Substitutions in a nanobody against a Zhouia amylolytica protein

The target is the putative pterin-4-alpha-carbinolamine dehydratase from Zhouia amylolytica.

Target sequence: MSILSEDLIKIKLQELEYWDYIDGALHTSLDFKSFRDAFAMMTRIAFEAEAQNHHPDWSNVYNNLSIKLFTHDAGGVTEKDIKMATSIENIIKGE

Starting nanobody, numbered sequentially along the chain: DVQLQASGGGSVQAGGSLRLSCVASQNVSIFSSLGWYRQVPGSQRERVALIFLDIIEYAGSVEGRFTISRDNAKNSIYLQMNNLKPEDSAVYYCRAVRRGAYWGQGTQVTVSS

Backbone model:
């Protein structure tokens, strides 16, 4: 699994809405209507992360869900991170 | 729905300054990501400055010369552009993110030698 260049990452992110490339990782921070909604969304994302065998570094405070995607074994952002970011957006938009 | 209105562009001599403004239809404190991007004809849009939560980042080419800021009371974000160079000439766009990305209309900055 190859680390993507910063230029390629930024091109791929133009096709996504929520994500920024910061300090070598993909980042988003999302506010939901309630804690219940944020937690339900985390659960849906968790099932997808398990299916892809690629898990986010994330935190939840009340109605906020902050997500960081990075491939530790590669030491950078890979296609796995882009795929997971895309899946997360699709899950959230399908709500 | 979020609407962004960018303004403040214009023509200036090299070494000059401009301040770009972007007024949002909602309080800017609700956005996790606020940024300024620029594009010259025939090139990809380039991120110039970013506020992501409490992190501020700048493109290397503008660091030390440009400052991004926000004013929650005026629902605005700003880009203070000092010591302008001809290579800073571009259409500048503001962007805000909250479960979707919103873009302002471009404002032209032209820096002459």
């Amino acid at each position: 699994m190859s680390i993507l260049s910063e230029d390629l990452i930024k091109i791929k992110l133009q096709e996504l809405e929520y994500w920024d490339y910061i300090d070598g990782a993909l980042h988003t921070s999302l506010d939901f209507k309630s804690f219940r909604d944020a937690f339900a969304m985390m659960t849906r994302i968790a099932f997808e992360a398990e299916a892809q065998n690629h898990h986010p570094d994330w935190s939840n405070v009340y109605n906020n869900l902050s997500i960081k995607l990075f491939t530790h074994d590669a030491g950078g952002v890979t296609e796995k991170d882009i795929k997971m970011a895309t899946s997360i957006e699709n899950i959230i938009k399908g709500e | 729905d979020v609407q962004l209105q960018a303004s403040g562009g214009g023509s200036v001599q090299a070494g000059g300054s401009l301040r770009l403004s972007c007024v949002a239809s909602q309080n800017v404190s609700i956005f996790s990501s606020l940024g300024w991007y620029r594009q010259v004809p025939g090139s990809q849009r380039e991120r110039v400055a970013l506020i992501f939560l409490d992190i501020i980042e700048y493109a290397g080419s503008v660091e030390g010369r440009f400052t991004i800021s926000r004013d929650n009371a005026k629902n605005s974000i700003y880009l203070q552009m000092n010591n302008l160079k001809p290579e800073d000439s571009a259409v500048y766009y503001c962007r805000a993110v909250r479960r979707g990305a919103y873009w302002g209309q471009g404002t032209q900055v032209t820096v002459s030698s």

All structures and outcomes here are computed predictions, not measurements, and real binding may differ.

Problem: What do S33→V in CDR1 and L50→Y in CDR2 do to the starting nanobody?

Solution: Predicted affinity falls sharply, so the start remains the parent sequence. Binder S33 hydrogen-bonds to target D20, and binder L50 rests against target D20 and I22. The mutant has no reliable placement, perhaps because valine lacks the hydroxyl or tyrosine crowds the site.

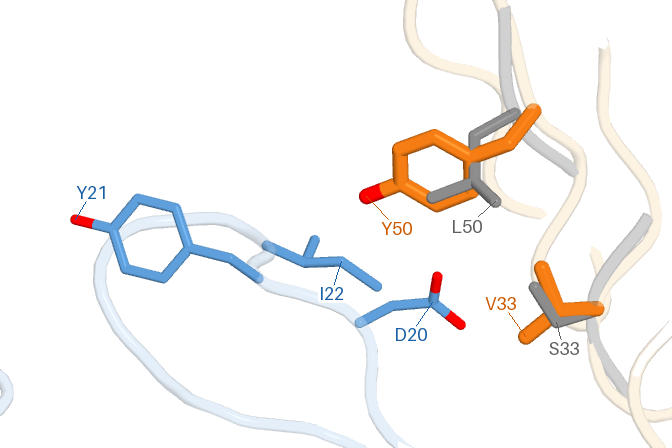
S33→V and L50→Y overlaid on the parent pose, with old side chains gray, new ones orange and target D20, Y21 and I22 blue. Dashes in these pictures mark polar contacts in a single prediction; the description keeps to bonds found in a majority of the models.

Problem: What comes of adding a hydroxyl in CDR2 with F52→Y?

Solution: It is predicted to boost binding greatly, and this mutant becomes the parent sequence. Both rings lie against target strand residues I22, H27, T28 and S29. The new contacts are in CDR3, where binder R98 gains packing, a backbone hydrogen bond and a salt bridge with target D31, so the benefit may be indirect.

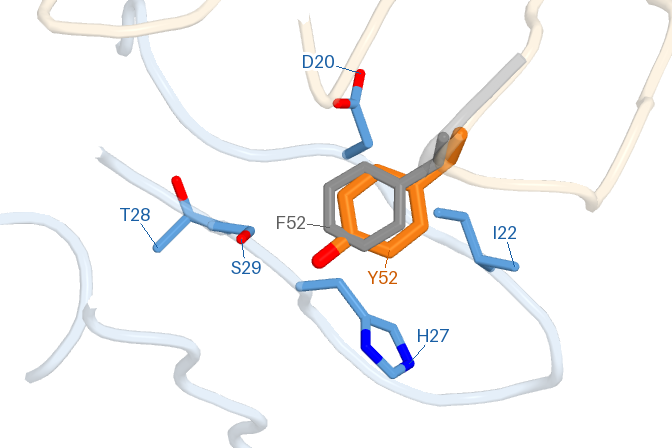
F52→Y beside target I22, H27, T28 and S29.

Problem: How does a mutant with S33→R, L50→A, I55→M and R98→H fare?

Solution: It is predicted to bind far worse, with no dependable pose. Histidine probably loses the salt bridge to target D31, arginine may be too long beside target D20, and both CDR2 substitutions alter side chains that cover target I22. Their effects cannot be separated.

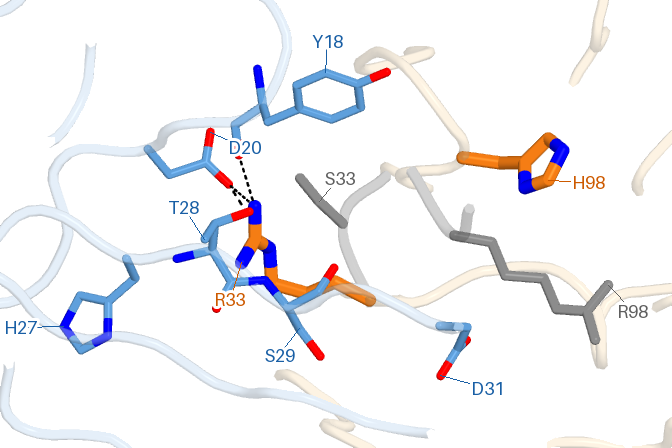
S33→R and R98→H with target residues including D20, S29 and D31.

Problem: What about S33→Q, Y52→G, I55→V and R98→Q?

Solution: Predicted affinity falls steeply, and the binding position becomes uncertain. Glycine removes the ring spanning the target strands, valine offers target I22 less surface, and the glutamines replace partners of target D20 and D31. Any of these could contribute.

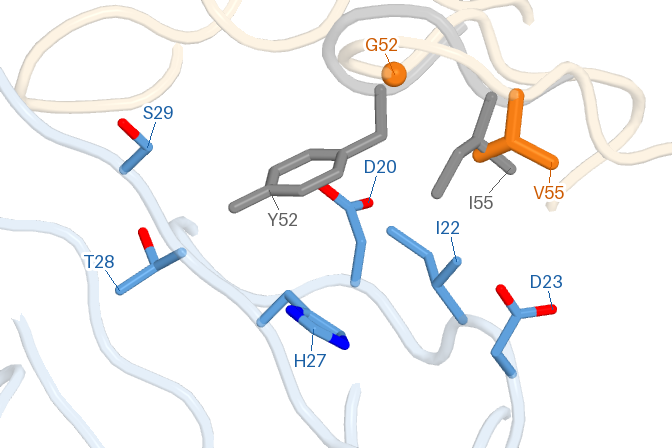
Y52→G and I55→V overlaid on the parent pose near target I22, D23, H27 and S29.

Problem: What follows from S32→E in CDR1 with R99→S in CDR3?

Solution: The pair is predicted to diminish binding. Binder E32 keeps serine's contacts with target S29, while position 99 trades packing against target D31 and K33 for hydrogen bonds to the target backbone at S29 and D31. Binder Y52 loses contact with target T28 and S29, which may outweigh the new bonds.

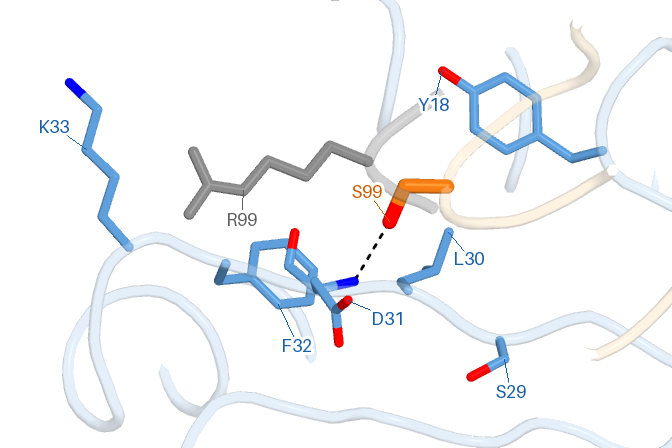
R99→S near target S29, D31 and K33.

Problem: What happens when CDR3 takes R95→S and R98→S?

Solution: Predicted affinity falls a long way, and no trustworthy complex emerges. In the parent sequence, R95 forms a salt bridge with target D20 and bonds to the backbone of target E17, while R98 pairs with target D31. Serine probably lacks the reach and charge these acidic partners favor.

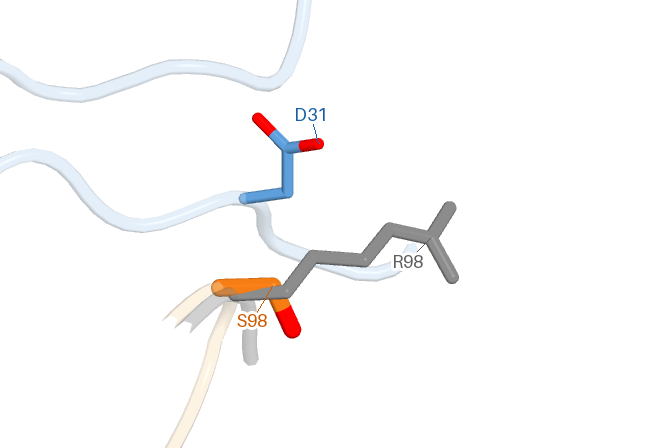
R98→S overlaid on the parent pose beside target D31.

Problem: How do Y52→I, E57→I, R95→K and R98→L act together?

Solution: The mutant is predicted to bind worse, and in a different pose. Binder positions 52 and 57 leave the area around target I22: I52 meets target Y18 and I92, and I57 meets target Y18 and L30. Binder K95 pairs with target E17 instead of D20, and binder L98 has no lasting partner. The new hydrophobic contacts apparently do not repay the losses.

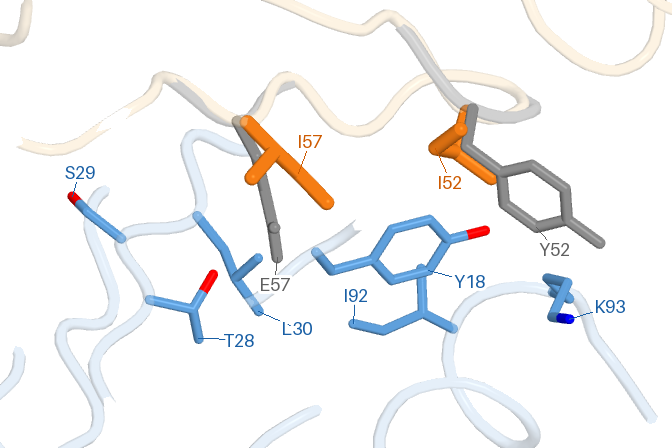
Y52→I and E57→I near target Y18, L30 and I92, with the parent overlaid on the mutant's pose.

Problem: What does I30→S in CDR1 do?

Solution: Predicted affinity falls. Isoleucine has no stable target contact here, and serine only grazes target D31. Binder R98 loses its salt bridge to that aspartate, suggesting an indirect cost in this parent sequence.

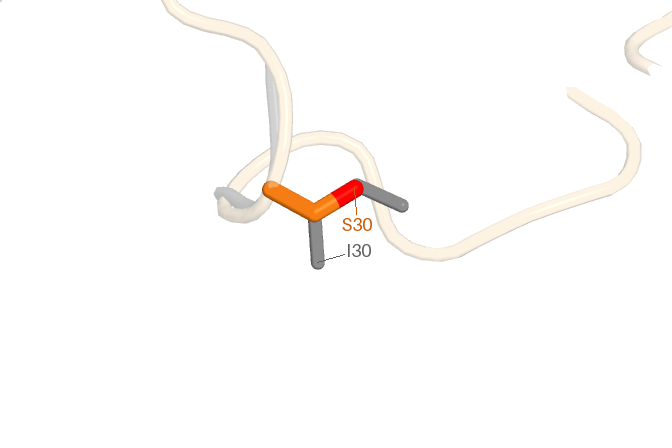
I30→S, with no target residue near enough to draw.

Problem: What is the effect of R95→Q and G100→A in CDR3?

Solution: They are predicted to diminish binding severely, leaving the pose unresolved. Neutral glutamine cannot keep the salt bridge to target D20. Binder G100 only brushes target Y18 and L30, but an added methyl could crowd them or restrict the loop.

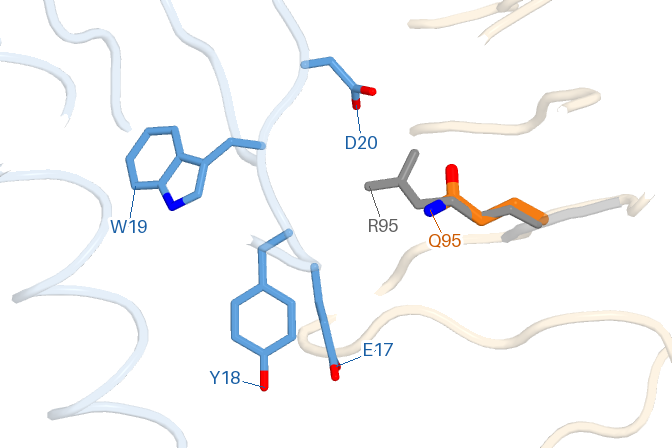
R95→Q overlaid on the parent pose near target E17, Y18, W19 and D20.

Problem: Where do Y52→W, R95→L, R99→Q and A101→G lead?

Solution: The mutant is predicted to bind much worse and cannot be placed with confidence. Leucine removes a charge facing target D20, and tryptophan may fit the strands poorly. Packing by binder R99 against target D31 and K33, and by binder A101 against target E17, may also suffer.

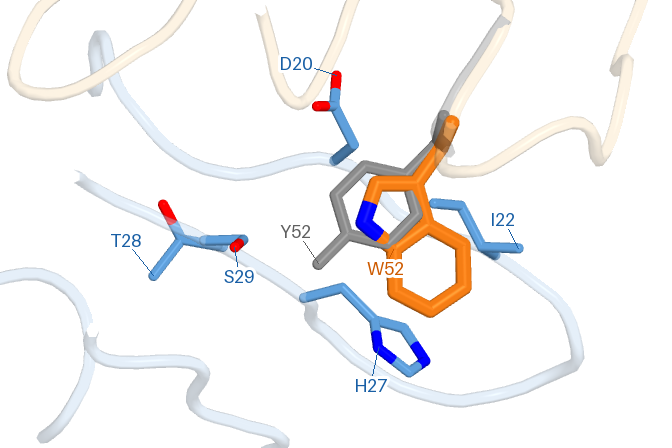
Y52→W overlaid on the parent pose near target I22, H27, T28 and S29.

Problem: What results from R98→K, which keeps the positive charge?

Solution: It is predicted to diminish binding. Lysine keeps none of arginine's contacts with target D31, although binder R99 gains packing against target F32. Charge alone seems insufficient, and arginine's longer, forked side chain may engage the aspartate more readily.

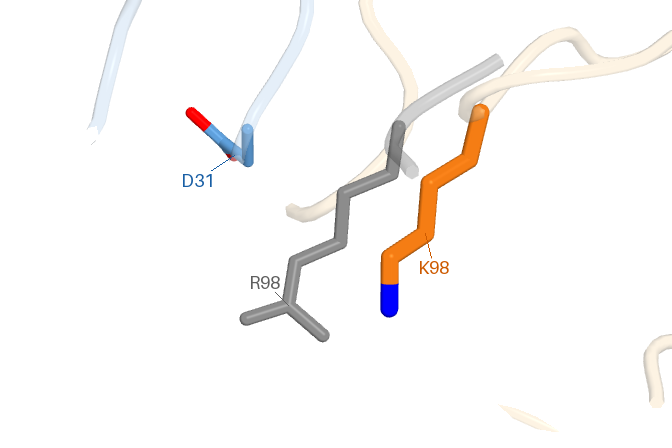
R98→K beside target D31.

Problem: How does the nanobody respond to L50→K, Y52→D, R95→K and R98→Y?

Solution: Predicted affinity falls heavily, with no convincing pose. Two charges replace side chains that cover hydrophobic target I22, plausibly a poor match. The arginines paired with target D20 and D31 change too, so no single cause stands out.

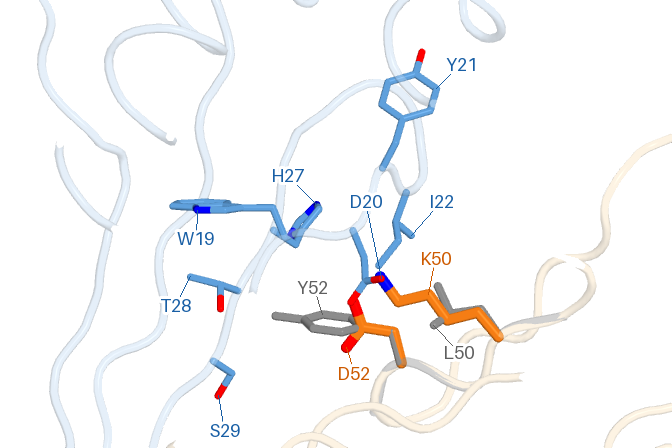
L50→K and Y52→D overlaid on the parent pose near target D20, I22, H27 and S29.

Problem: What do L50→Y, I55→V, R99→K and G100→T bring?

Solution: This mutant is predicted to bind far worse, and its placement is uncertain. The CDR2 substitutions reshape the surface meeting target I22, lysine may alter packing against target D31 and K33, and branched threonine may strain CDR3 where glycine fits.

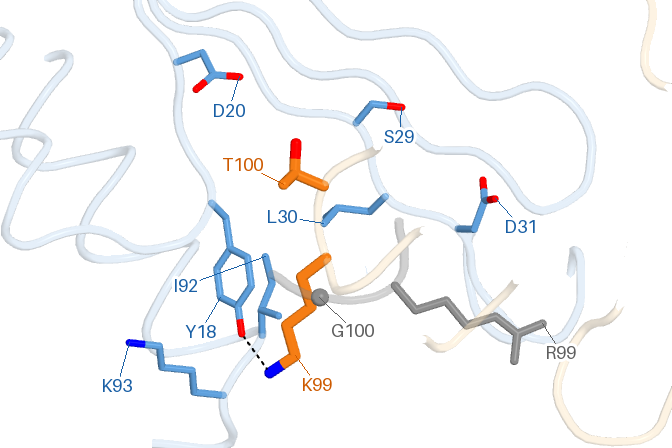
R99→K and G100→T with target residues including Y18, L30 and D31.

Problem: What happens with V28→I, L53→G, V97→L and A101→K?

Solution: Predicted affinity rises, making this the parent sequence. In CDR3, L97 lies against target Y18 and W19, where valine only skimmed the target. Binder K101 exchanges alanine's packing against target E17 for hydrogen bonds to the backbone of target L13 and L16. These longer side chains may outweigh lost contacts with target Q14 and a lost bond to target S29, though neither is tested alone. Binder positions 28 and 53 have no steady contact before or after.

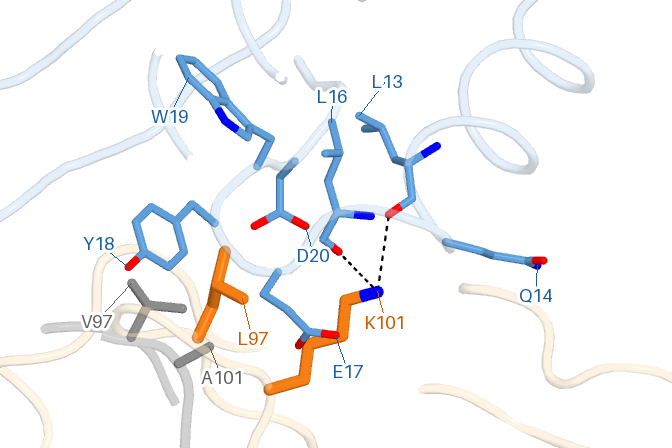
V97→L and A101→K near target L13, L16, E17, Y18 and W19.

Problem: How does this parent sequence take I30→S together with L34→I in CDR1?

Solution: The mutant is predicted to bind better and becomes the parent sequence. Binder position 30 still only grazes target D31, and position 34 has no steady partner, so direct contacts do not explain the gain. Elsewhere, binder S32 regains its bond to the backbone of target S29, and framework R47 forms a salt bridge with target D20. Since I30→S alone lowers predicted affinity in the earlier parent, L34→I or the changed background may matter.

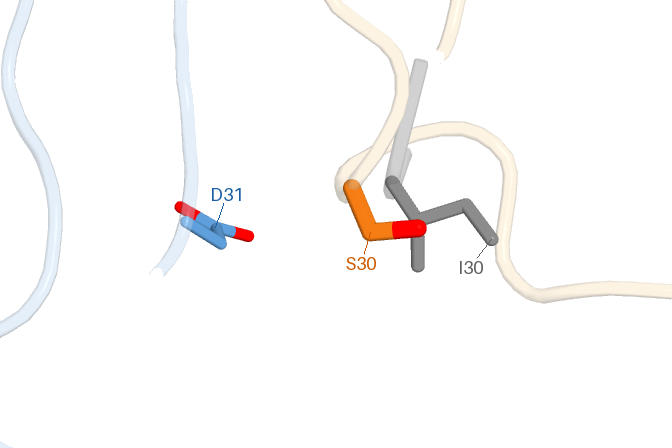
I30→S beside target D31.

Problem: What does L97→R in CDR3 do?

Solution: It is predicted to diminish binding greatly. Arginine keeps leucine's packing against target Y18 and W19, bonds to the target backbone at E17 and W19, and forms a salt bridge with target D20. However, binder R47 loses its own bridge to that aspartate, and binder S32 leaves target S29. The added arginine may compete for an occupied partner and shift the interface.

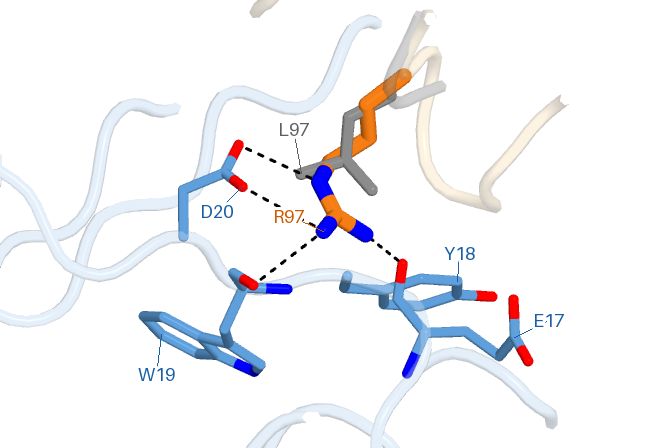
L97→R near target E17, Y18, W19 and D20.

Problem: What comes of S32→E, S33→R, E57→I and R99→Y?

Solution: Predicted affinity falls sharply, and no reliable pose is found. In the parent sequence these residues hydrogen-bond to target S29, D20, D23 and D31, respectively. Bulkier or less polar replacements probably disturb that network.

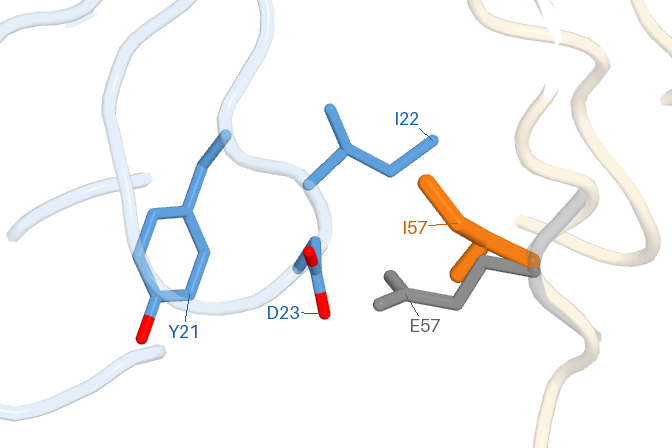
E57→I overlaid on the parent pose near target Y21, I22 and D23.

The best design overall carries V28→I, I30→S, L34→I, F52→Y, L53→G, V97→L and A101→K. It is predicted to bind far better than the start, with a confidently modelled interface.

Its sequence: DVQLQASGGGSVQAGGSLRLSCVASQNISSFSSIGWYRQVPGSQRERVALIYGDIIEYAGSVEGRFTISRDNAKNSIYLQMNNLKPEDSAVYYCRALRRGKYWGQGTQVTVSS

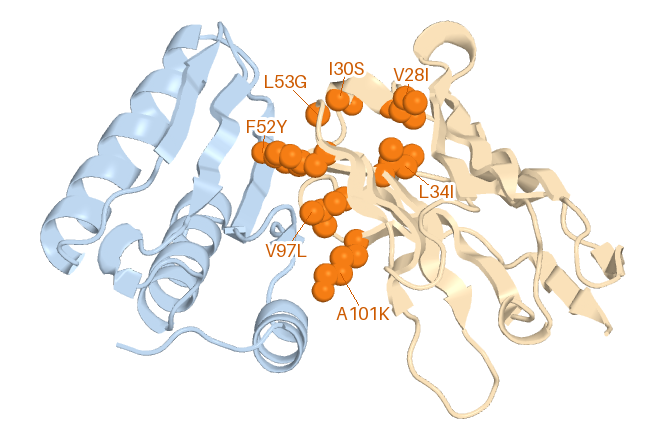
The final complex, with the target pale blue, the binder pale orange and side chains that differ from the start as orange spheres.

The predictions favor a binder that covers the target strands around I22 and H27 to S29, using tyrosine at binder position 52 and aliphatic side chains at 50 and 55. They favor a small hydroxyl at binder 33 and arginines at 47 and 95 around target D20. Binder S32, E57, R99, G100 and K101 add hydrogen bonds to the target backbone, while leucine at binder 97 covers target Y18 and W19.

Single substitutions support tyrosine over phenylalanine at binder 52, leucine over arginine at 97, and arginine over lysine at 98, although R98 is not among the final design's main contacts. The other preferences are inferred from contacts and combined substitutions. The predictions argue against placing charges at binder 50 and 52, enlarging S33 or G100, replacing R95, or crowding another arginine onto target D20.